# Shaping an antibody Fv against a DUF551 protein

How can a binder grip a surface made mostly of loops, where acidic side chains lie among prolines and other nonpolar groups? Carboxylates need polar partners if they are buried, while their nonpolar neighbours call for a close fit. This is the problem posed by a DUF551 domain-containing protein from Novosphingobium sp. ES2-1.

Target sequence, possibly one domain of the protein: MTTDWKPISTAPKNEAGEFLGPTILIYYQADGLPWPAYWGPSSDSRIDGAWMCADDDAGEFRTEDVTHWMPLPPAPTPQEARHD

Starting Fv: VH: EVQLQQSGPVLVKPGASVKISCKASGYTFLSYIMHWVRQSNGKSLEWIGRIIPQLSKTSYKHNFKDKASLTVDKSSSTAYMELHSLTSEDSAVYYCARRRFGYWGQGTTLTVSS VL: QAVVTQESALTTSPGETVTLTCRSSTGAVTDSRDANWVQEKPDHLFTGLIAGTRPVGPGVPARFSGSLIGDKAALTITGAQTEDEAIYFCALLYNNVWVFGGGTKLTVL

Predicted starting complex, target first:
């Protein structure tokens, strides 16, 4: 039971009338990978928005393949080096 | 209310480094990209780079890669830009701006004068 | 070496519709989401307006809208007001690098 993945329908898209959303972690089923993403402008003018890659402002995810989300975890705290 | 409060004006000599701060309030700081932009006297705006605060992941316009270093302090909700090896060409007003330039700081005037 | 070009100045009157444009030196602007619009008022008061075609937040008056017109990005002010007198910048996205235009000074008389 992996906890913390929620249906994408519950994801935060905007705050109080803002269009652009906060960065979250999405699950993209087309490649089976989690991605940092935010709700932003879509290349399809017929829809109000799309999930955008937070690392690439032009990177739009296909809506049907974004299925789940969770809060974006922080970067790991730097640790003393462990040599392998 | 989203607010971005920047540190005050700075006067330095060529060759110096400075660190400009941008304290965020009214939103979840770590959840939004922060951009840095400058406006030289009477000129267009220049995009310097951005940081994804939660990841501390940066990207820079190529001509600023050796000029600017972007960081955040998560505990104080503050973004920083350090500028290195300053010349008079770096004199400008510097701004922080949140994701897609939706909200801007008030600007920090940097004067580099011998 | 992308250059973003805007009208240097435009004049309008209260109640009129005015359109500001944003041209790329590299070719047509074909994706509205590559464009952002920002307003500068005296003394260096910068406010975001539009990301793509949509307002960036709740403080953006409904009279502001973004679109593509021909091969350019455009900002339209429908029913201009005296407080809209300002400098308007567009920014275009090129492979994750933003490039700002020179700004359009809008005078409302």
């Amino acid at each position: 039971m992996t906890t913390d993945w929620k249906p994408i329908s519950t994801a935060p898209k905007n705050e109080a009338g803002e269009f652009l959303g906060p960065t979250i972690l999405i699950y993209y089923q087309a490649d089976g990978l989690p991605w940092p993403a935010y709700w932003g402008p879509s290349s399809d003018s017929r829809i109000d928005g799309a999930w955008m890659c937070a690392d690439d402002d032009a990177g739009e995810f296909r809506t049907e393949d974004v299925t789940h989300w969770m809060p974006l975890p922080p970067a790991p705290t730097p640790q003393e080096a462990r040599h392998d | 209310e989203v607010q971005l409060q920047q540190s005050g004006p700075v006067l330095v000599k060529p060759g110096a480094s400075v660190k400009i701060s941008c304290k965020a309030s009214g939103y979840t700081f770590l959840s939004y990209i922060m951009h840095w932009v400058r406006q030289s006297n009477g000129k267009s705006l220049e995009w310097i780079g951005r940081i994804i605060p939660q990841l501390s992941k940066t990207s820079y316009k190529h001509n600023f890669k050796d000029k600017a270093s972007l960081t955040v302090d998560k505990s104080s909700s503050t973004a920083y830009m350090e500028l290195h090896s300053l010349t008079s060409e770096d004199s400008a007003v510097y701004y922080c701006a949140r994701r897609r330039f939706g909200y801007w700081g008030q600007g920090t005037t940097l004067t580099v004068s011998s | 070496q992308a250059v973003v070009t805007q009208e240097s100045a435009l004049t309008t009157s209260p109640g009129e519709t005015v359109t500001l444009t944003c041209r790329s030196s590299t070719g047509a602007v074909t994706d509205s989401r590559d464009a952002n619009w920002v307003q500068e008022k005296p003394d260096h008061l910068f406010t975001g307006l539009i990301a793509g075609t949509r307002p960036v937040g709740p403080g953006v008056p409904a009279r502001f809208s973004g679109s593509l017109i021909g091969d350019k990005a455009a900002l339209t002010i429908t029913g201009a007001q005296t407080e809209d007198e300002a400098i308007y910048f567009c920014a275009l996205l090129y492979n994750n690098v933003w490039v700002f235009g020179g700004g359009t000074k809008l005078t409302v008389l």

All structures and binding outcomes here are a model's predictions, and none comes from an assay. Numbering is sequential along each chain, rather than by an antibody scheme. Binder residues carry VH or VL, and all others belong to the target. Each mutant is built on and compared with the template, the best design so far.

## 1. VL 54 and 96

Q: What does VL p.Arg54His + VL p.Asn96Lys do to the starting Fv?

A: Predicted binding is improved, and this mutant becomes the template. In CDR-L2, VL His54 gives up arginine's hydrogen bond to the Asp48 backbone but lies against Pro41 as well as Phe19. In CDR-L3, VL Lys96 loses a bond to the Asp57 backbone and stays against Asp56. A ring among rings and a positive charge near aspartates are both plausible gains. VH Thr28 and VH Tyr32 also pick up Glu15.

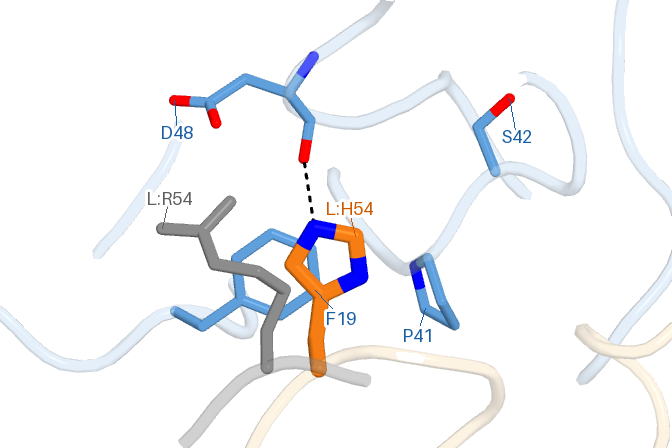
VL p.Arg54His near Phe19, Pro41 and Asp48, with the old side chain gray, the new one orange and target residues blue. Only one of the repeated predictions is pictured each time, with dashes for its possible hydrogen bonds; some don't hold up in repeat predictions, and the text doesn't count them.

## 2. VH 31 and 99

Q: How does VH p.Ser31Asp + VH p.Arg99Gln fare?

A: By the model, it is less likely to bind. VH Asp31 in CDR-H1 keeps serine's contacts with Pro22 and Thr23. VH Gln99 in CDR-H3 holds Tyr38 and the Gly21 backbone but drops a hydrogen bond to Thr23, and the Glu15 contacts disappear. Adding an acid while removing a base may suit this acidic target poorly.

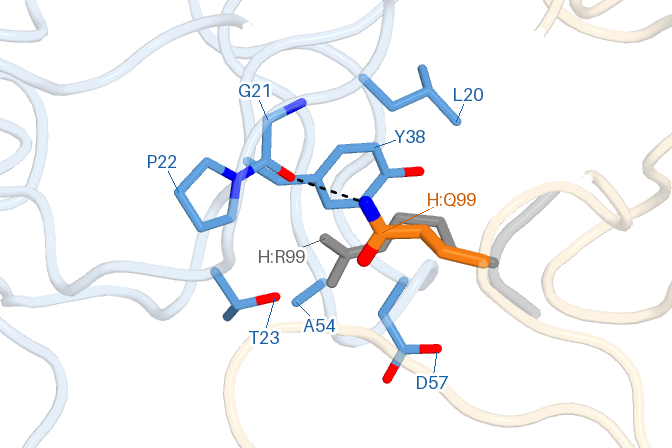
VH p.Arg99Gln with Gly21, Thr23 and Tyr38.

## 3. VH 57 and 99, VL 56

Q: What follows from VH p.Lys57Ser + VH p.Arg99Gln + VL p.Val56Ile?

A: Predicted binding is improved, giving a new template. VH Ser57 in CDR-H2 forfeits lysine's salt bridge to Asp55, while VL Ile56 trades packing on Leu20 for a backbone-to-backbone hydrogen bond with Phe19. VH Arg100 gains a bond to the Asp57 backbone. The Thr23 bond from VH 99 and the Glu15 bonds go again, so those losses are tolerable, which casts suspicion on VH Asp31 in mutant 2.

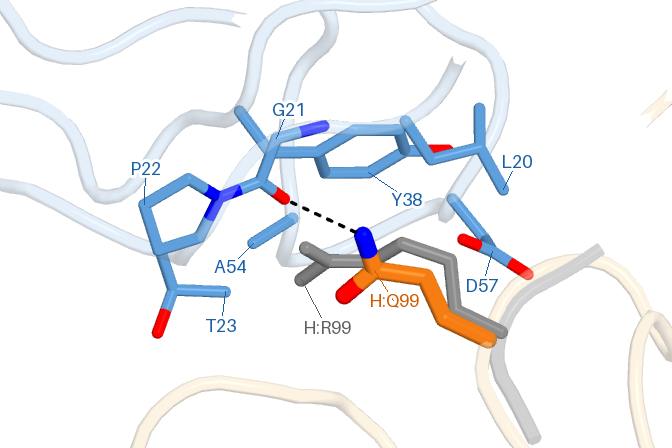
VH p.Arg99Gln beside Leu20, Gly21, Thr23 and Tyr38.

## 4. VH 50 and 103, VL 58

Q: Where does VH p.Arg50Phe + VH p.Tyr103Leu + VL p.Pro58Arg lead?

A: It reduces predicted binding. VH Phe50 rests against Asp55 and Asp56, replacing a salt bridge and a backbone bond to Asp55. VH Leu103 loses tyrosine's hydrogen bond and packing with Glu18, and VL Arg58 touches Gly17 as proline does. VL Trp98 also releases Asp57. Several acids lose partners together, which may be the cost.

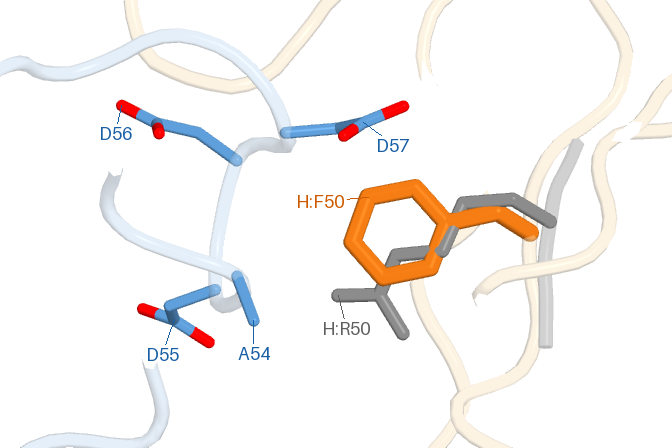
VH p.Arg50Phe with Asp55, Asp56 and Asp57.

## 5. VH 31 and 55

Q: What is the effect of VH p.Ser31Ala + VH p.Leu55Val?

A: Predicted binding is greatly reduced. VH Ala31 preserves the Pro22 packing and the backbone bonds to Thr23, and VH Val55 in CDR-H2 touches Pro74 as well as Leu72. Elsewhere, VH Tyr103 leaves Glu18 and VL Ile56 loses its Phe19 bond. These contacts do not account for so large a drop.

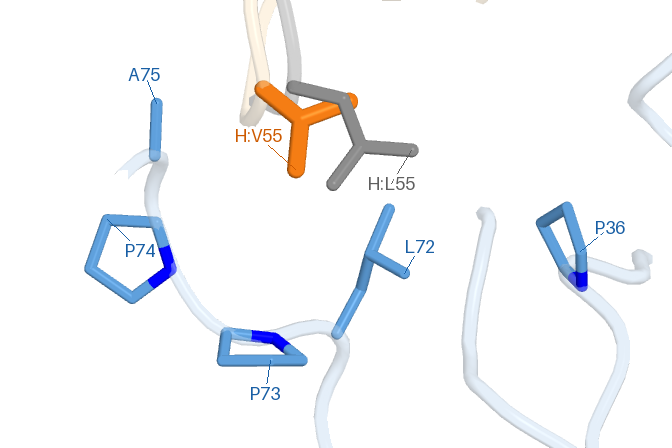
VH p.Leu55Val near Leu72 and Pro74.

## 6. VH 50, VL 31 and 53

Q: How does VH p.Arg50Leu + VL p.Asp31Glu + VL p.Thr53Trp compare?

A: Predicted binding is essentially unchanged, and the template stays. VH Leu50 swaps arginine's polar bonds for packing on Asp55 and Asp56. VL Glu31 remains against Ser43, and VL Trp53 leans on Ser45, which threonine only grazes. The VH 50 salt bridge thus seems dispensable here, although added packing may offset its loss.

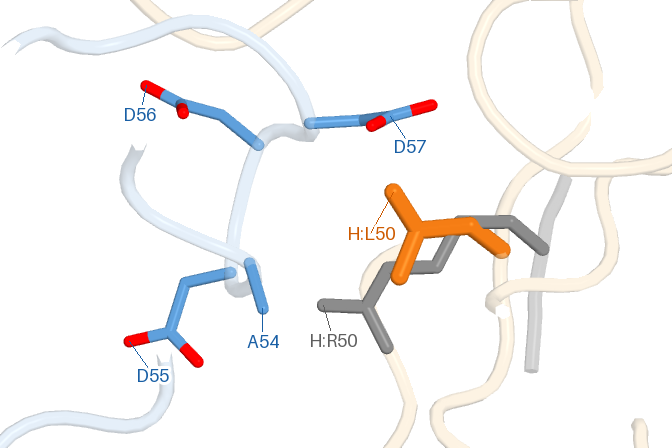
VH p.Arg50Leu beside Asp55 and Asp56.

## 7. VH 52, VL 34 and 53

Q: What happens with VH p.Ile52Phe + VL p.Asp34Asn + VL p.Thr53Ser?

A: The mutant is far less likely to bind, by the model. VH Phe52 in CDR-H2 meets Thr23 instead of Ala54. VL Asn34 loses a faint contact with Ala58, and VL Ser53 touches Ser45. Meanwhile VH Arg50 releases Asp55 and VH His35 releases Asp57. The bulkier ring may disturb the fit against the aspartate loop.

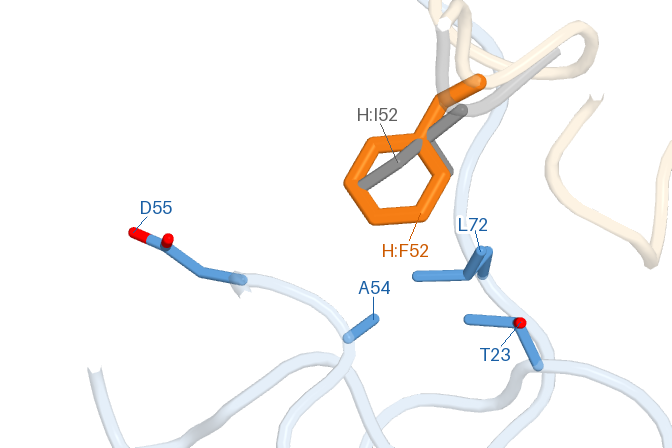
VH p.Ile52Phe with Thr23, Ala54 and Asp55.

## 8. VH 54, VL 56 and 96

Q: What does the model make of VH p.Gln54Trp + VL p.Ile56Tyr + VL p.Lys96Arg?

A: Predicted binding is sharply reduced, and the Fv cannot be placed reliably. In the template, VH Gln54 lies along Leu72, Pro73 and Pro74, bonding to the backbones of Leu72 and Ala75. VL Ile56 bonds to Phe19, and VL Lys96 forms a salt bridge with Asp55. All three replacements are larger, so crowding is possible, but new contacts cannot be read.

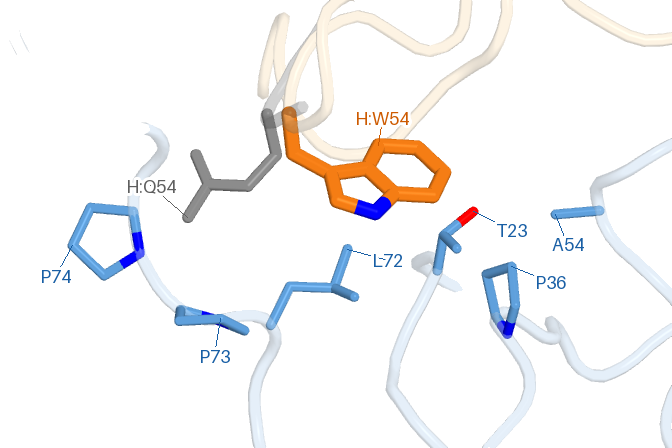
VH p.Gln54Trp near Leu72, Pro73 and Pro74.

## 9. VH 52, VL 96

Q: What comes of VH p.Ile52Asn + VL p.Lys96Arg?

A: Predicted binding falls steeply, with no trustworthy arrangement of the complex. VH Asn52 puts a polar amide where isoleucine covers the methyl of Ala54. VL Arg96 keeps lysine's charge, but its broad guanidinium may fit less well beside Asp55 and Asp56. Both mutants carrying it fare badly, though neither tests it alone.

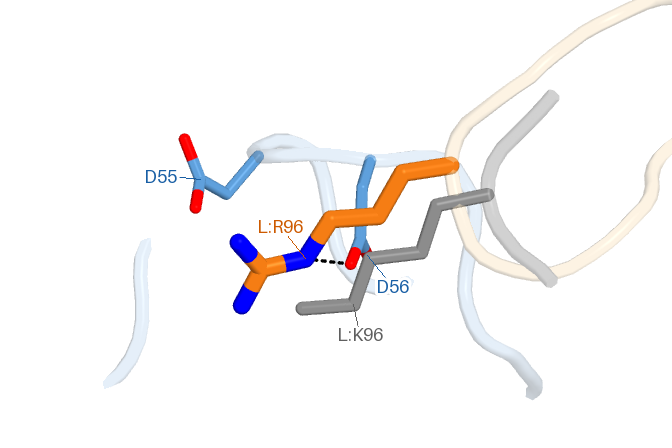
VL p.Lys96Arg with Asp55 and Asp56.

## 10. VH 33 and 54, VL 34

Q: How does VH p.Ile33Leu + VH p.Gln54Asp + VL p.Asp34Asn turn out?

A: The model finds it much less likely to bind and settles on no dependable complex. Leucine moves the branch point of VH Ile33, which sits against Tyr38 and Ala54. VH Asp54 is shorter than glutamine and lacks a side-chain donor for the Leu72 backbone. VL Asn34 neutralizes a residue that only brushes Ala58. Any of these could contribute.

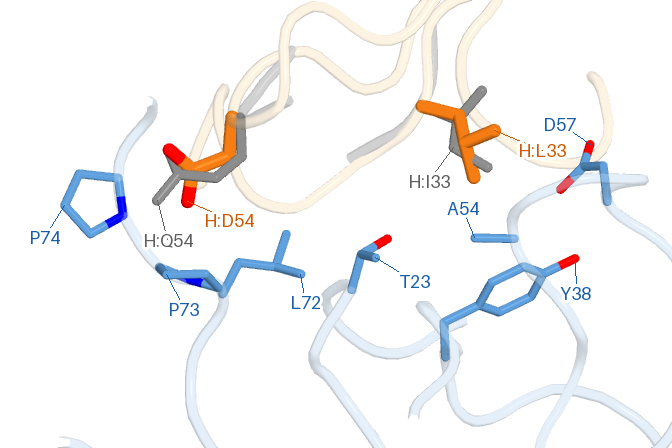
VH p.Gln54Asp + VH p.Ile33Leu with Tyr38, Ala54, Leu72 and Pro74.

## 11. VH 30 and 52

Q: What results from VH p.Leu30Thr + VH p.Ile52Val?

A: Predicted binding is reduced. VH Thr30 loses a marginal contact with Thr23, while VH Val52 leaves Ala54 and just skims Leu72. The hydrogen bonds from VH His35 and VL Trp98 to Asp57 vanish too. Larger, polar and smaller residues at VH 52 all appear in weaker predictions, suggesting that isoleucine fits particularly well.

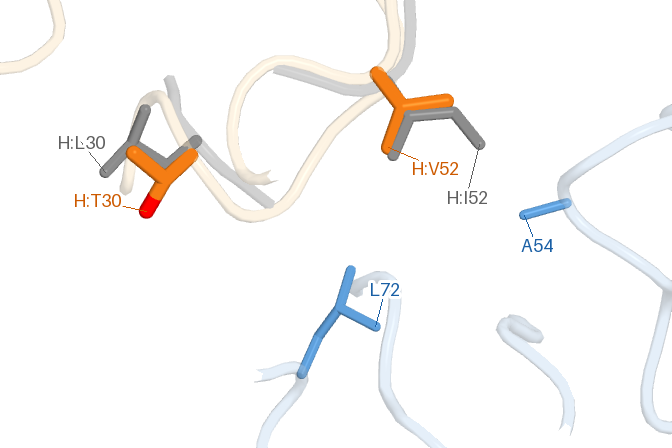
VH p.Ile52Val + VH p.Leu30Thr with Ala54 and Leu72.

## 12. VL 56 and 57

Q: What does VL p.Ile56Leu + VL p.Gly57Val do?

A: It leaves predicted binding about unchanged and is not carried forward. VL Leu56 exchanges the Phe19 backbone bond for packing on Leu20. VL Val57 grazes Phe19, whereas glycine grazes Gly17. VL Pro55 takes up Phe19 as VL His54 leaves it, so these nonpolar contacts may be roughly interchangeable.

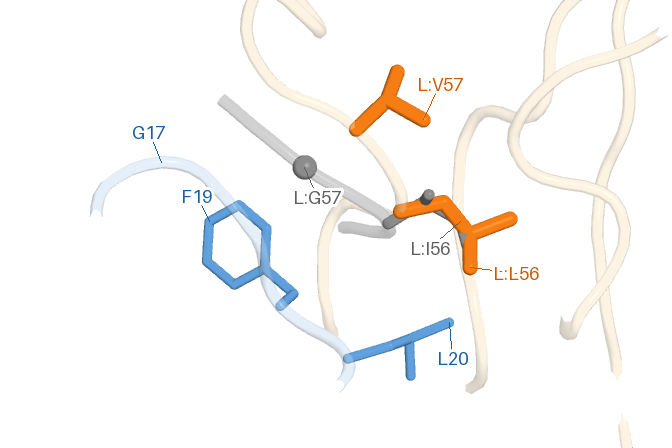
VL p.Ile56Leu + VL p.Gly57Val near Gly17, Phe19 and Leu20.

## 13. VL 51 and 55

Q: How does the Fv respond to VL p.Ala51Thr + VL p.Pro55Thr?

A: It is less likely to bind, by the model. Framework VL Ala51 lightly touches Pro41, but its replacement packs against Phe19; VL 55 makes the opposite switch. The Fv shifts on the target, losing contacts with Ala54, the Asp55 backbone and Asp57. Added bulk or the loss of proline's rigidity may cause the shift.

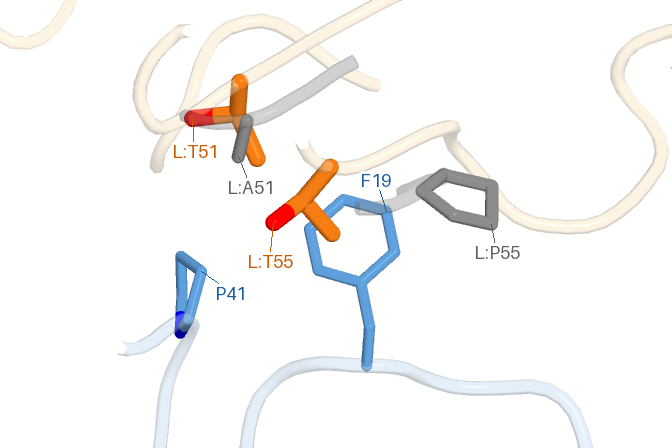
VL p.Ala51Thr + VL p.Pro55Thr with Phe19 and Pro41.

## 14. VH 55 and 98, VL 56

Q: What is the outcome of VH p.Leu55Val + VH p.Arg98Phe + VL p.Ile56Arg?

A: Predicted binding is reduced. VH Val55 still meets Leu72, but VH Phe98 in CDR-H3 loses the Glu18 salt bridge and finds no lasting replacement. VL Arg56 lies against Phe19 without the backbone bond, and VH Gln99 moves from Gly21 and Tyr38 to Leu20. The lost charge pair is a plausible cause, though valine at VH 55 also appears in mutant 5.

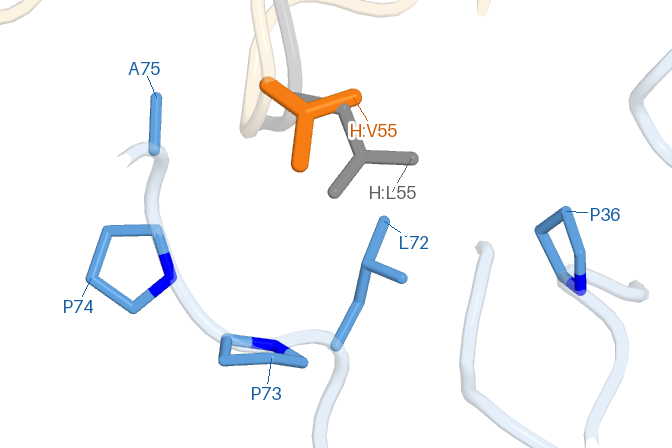
VH p.Leu55Val with Pro36, Leu72 and Pro74.

## 15. VH 31, VL 98

Q: How does VH p.Ser31Ile + VL p.Trp98His perform?

A: The model rates it less likely to bind. VH Ile31 retains the Pro22 and Thr23 contacts. VL His98 in CDR-L3 bonds to the Asp56 backbone, giving up tryptophan's hydrogen bond and packing with Asp57. The smaller ring may cover that aspartate less well, but every mutant replacing VH Ser31 also scores below its template.

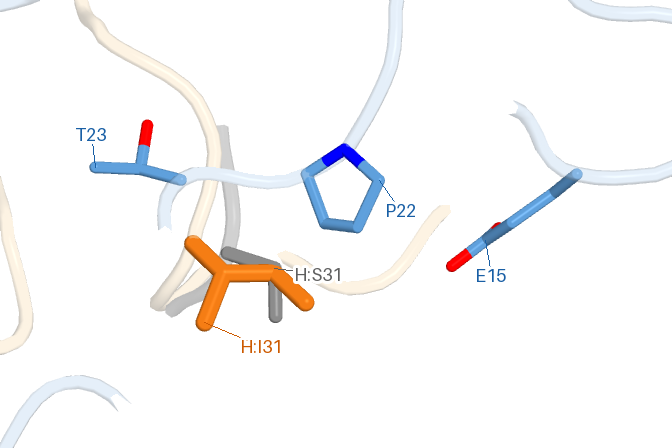
VH p.Ser31Ile near Pro22 and Thr23.

## 16. VH 100, VL 34

Q: What follows from VH p.Arg100Leu + VL p.Asp34Tyr?

A: Predicted binding is improved, and the mutant becomes the template. VH Leu100 keeps arginine's packing on Leu20 and Pro41 while shedding hydrogen bonds to Tyr38 and the Asp57 backbone. In CDR-L1, where aspartate hardly reaches Ala58, VL Tyr34 lies against Ser43, Met52 and Ala58 and bonds to the Pro41 backbone. VL His54 gains bonds to the Ser42 and Ile47 backbones. Together, the substitutions seem to fill this largely nonpolar patch better.

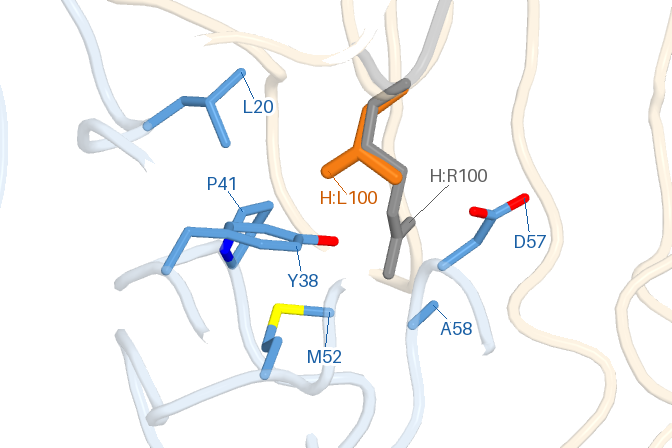
VH p.Arg100Leu with Leu20, Tyr38, Pro41 and Asp57.

## What this target wants

Mutant 16 is the best design overall, with a confidently modelled interface and predicted binding greatly improved over the start. It carries VH p.Lys57Ser + p.Arg99Gln + p.Arg100Leu and VL p.Asp34Tyr + p.Arg54His + p.Val56Ile + p.Asn96Lys.

Final Fv: VH: EVQLQQSGPVLVKPGASVKISCKASGYTFLSYIMHWVRQSNGKSLEWIGRIIPQLSSTSYKHNFKDKASLTVDKSSSTAYMELHSLTSEDSAVYYCARQLFGYWGQGTTLTVSS VL: QAVVTQESALTTSPGETVTLTCRSSTGAVTDSRYANWVQEKPDHLFTGLIAGTHPIGPGVPARFSGSLIGDKAALTITGAQTEDEAIYFCALLYNKVWVFGGGTKLTVL

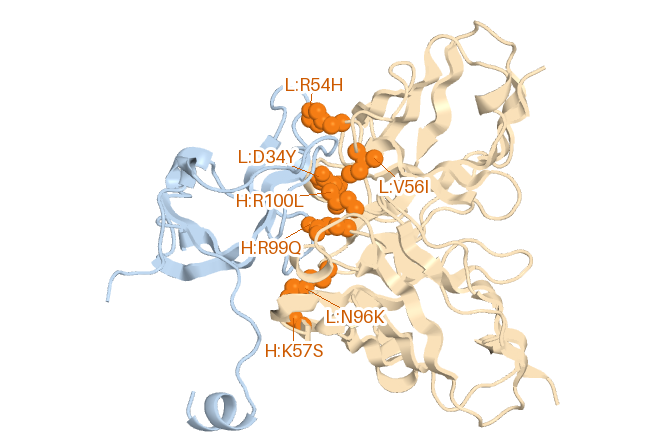
The final complex, with the target pale blue, the binder pale orange and side chains that differ from the start as orange spheres.

No substitution is tested alone, so each preference is an inference. Around Leu20, Tyr38 and Pro41, the predictions favor largely uncharged side chains that pack closely: VH Gln99, VH Leu100, VL His54 and VL Tyr34. At the acids, they favor VH Arg98 for Glu18, VL Lys96 for Asp55 and VL Trp98 for Asp57. VH Arg50 pairs with Asp55 and Asp57, although leucine is tolerated there in one combination.

The predictions also favor keeping VH Ser31 at Pro22 and Thr23, isoleucines at VH 33 and 52 against Ala54, and VH Gln54 and VH Leu55 along the stretch beginning at Leu72. They argue against reshaping these positions, enlarging VL Lys96 to arginine, or putting threonines at both VL 51 and 55. Even on this acidic surface, the model favors well-placed charges and close packing over sheer positive charge.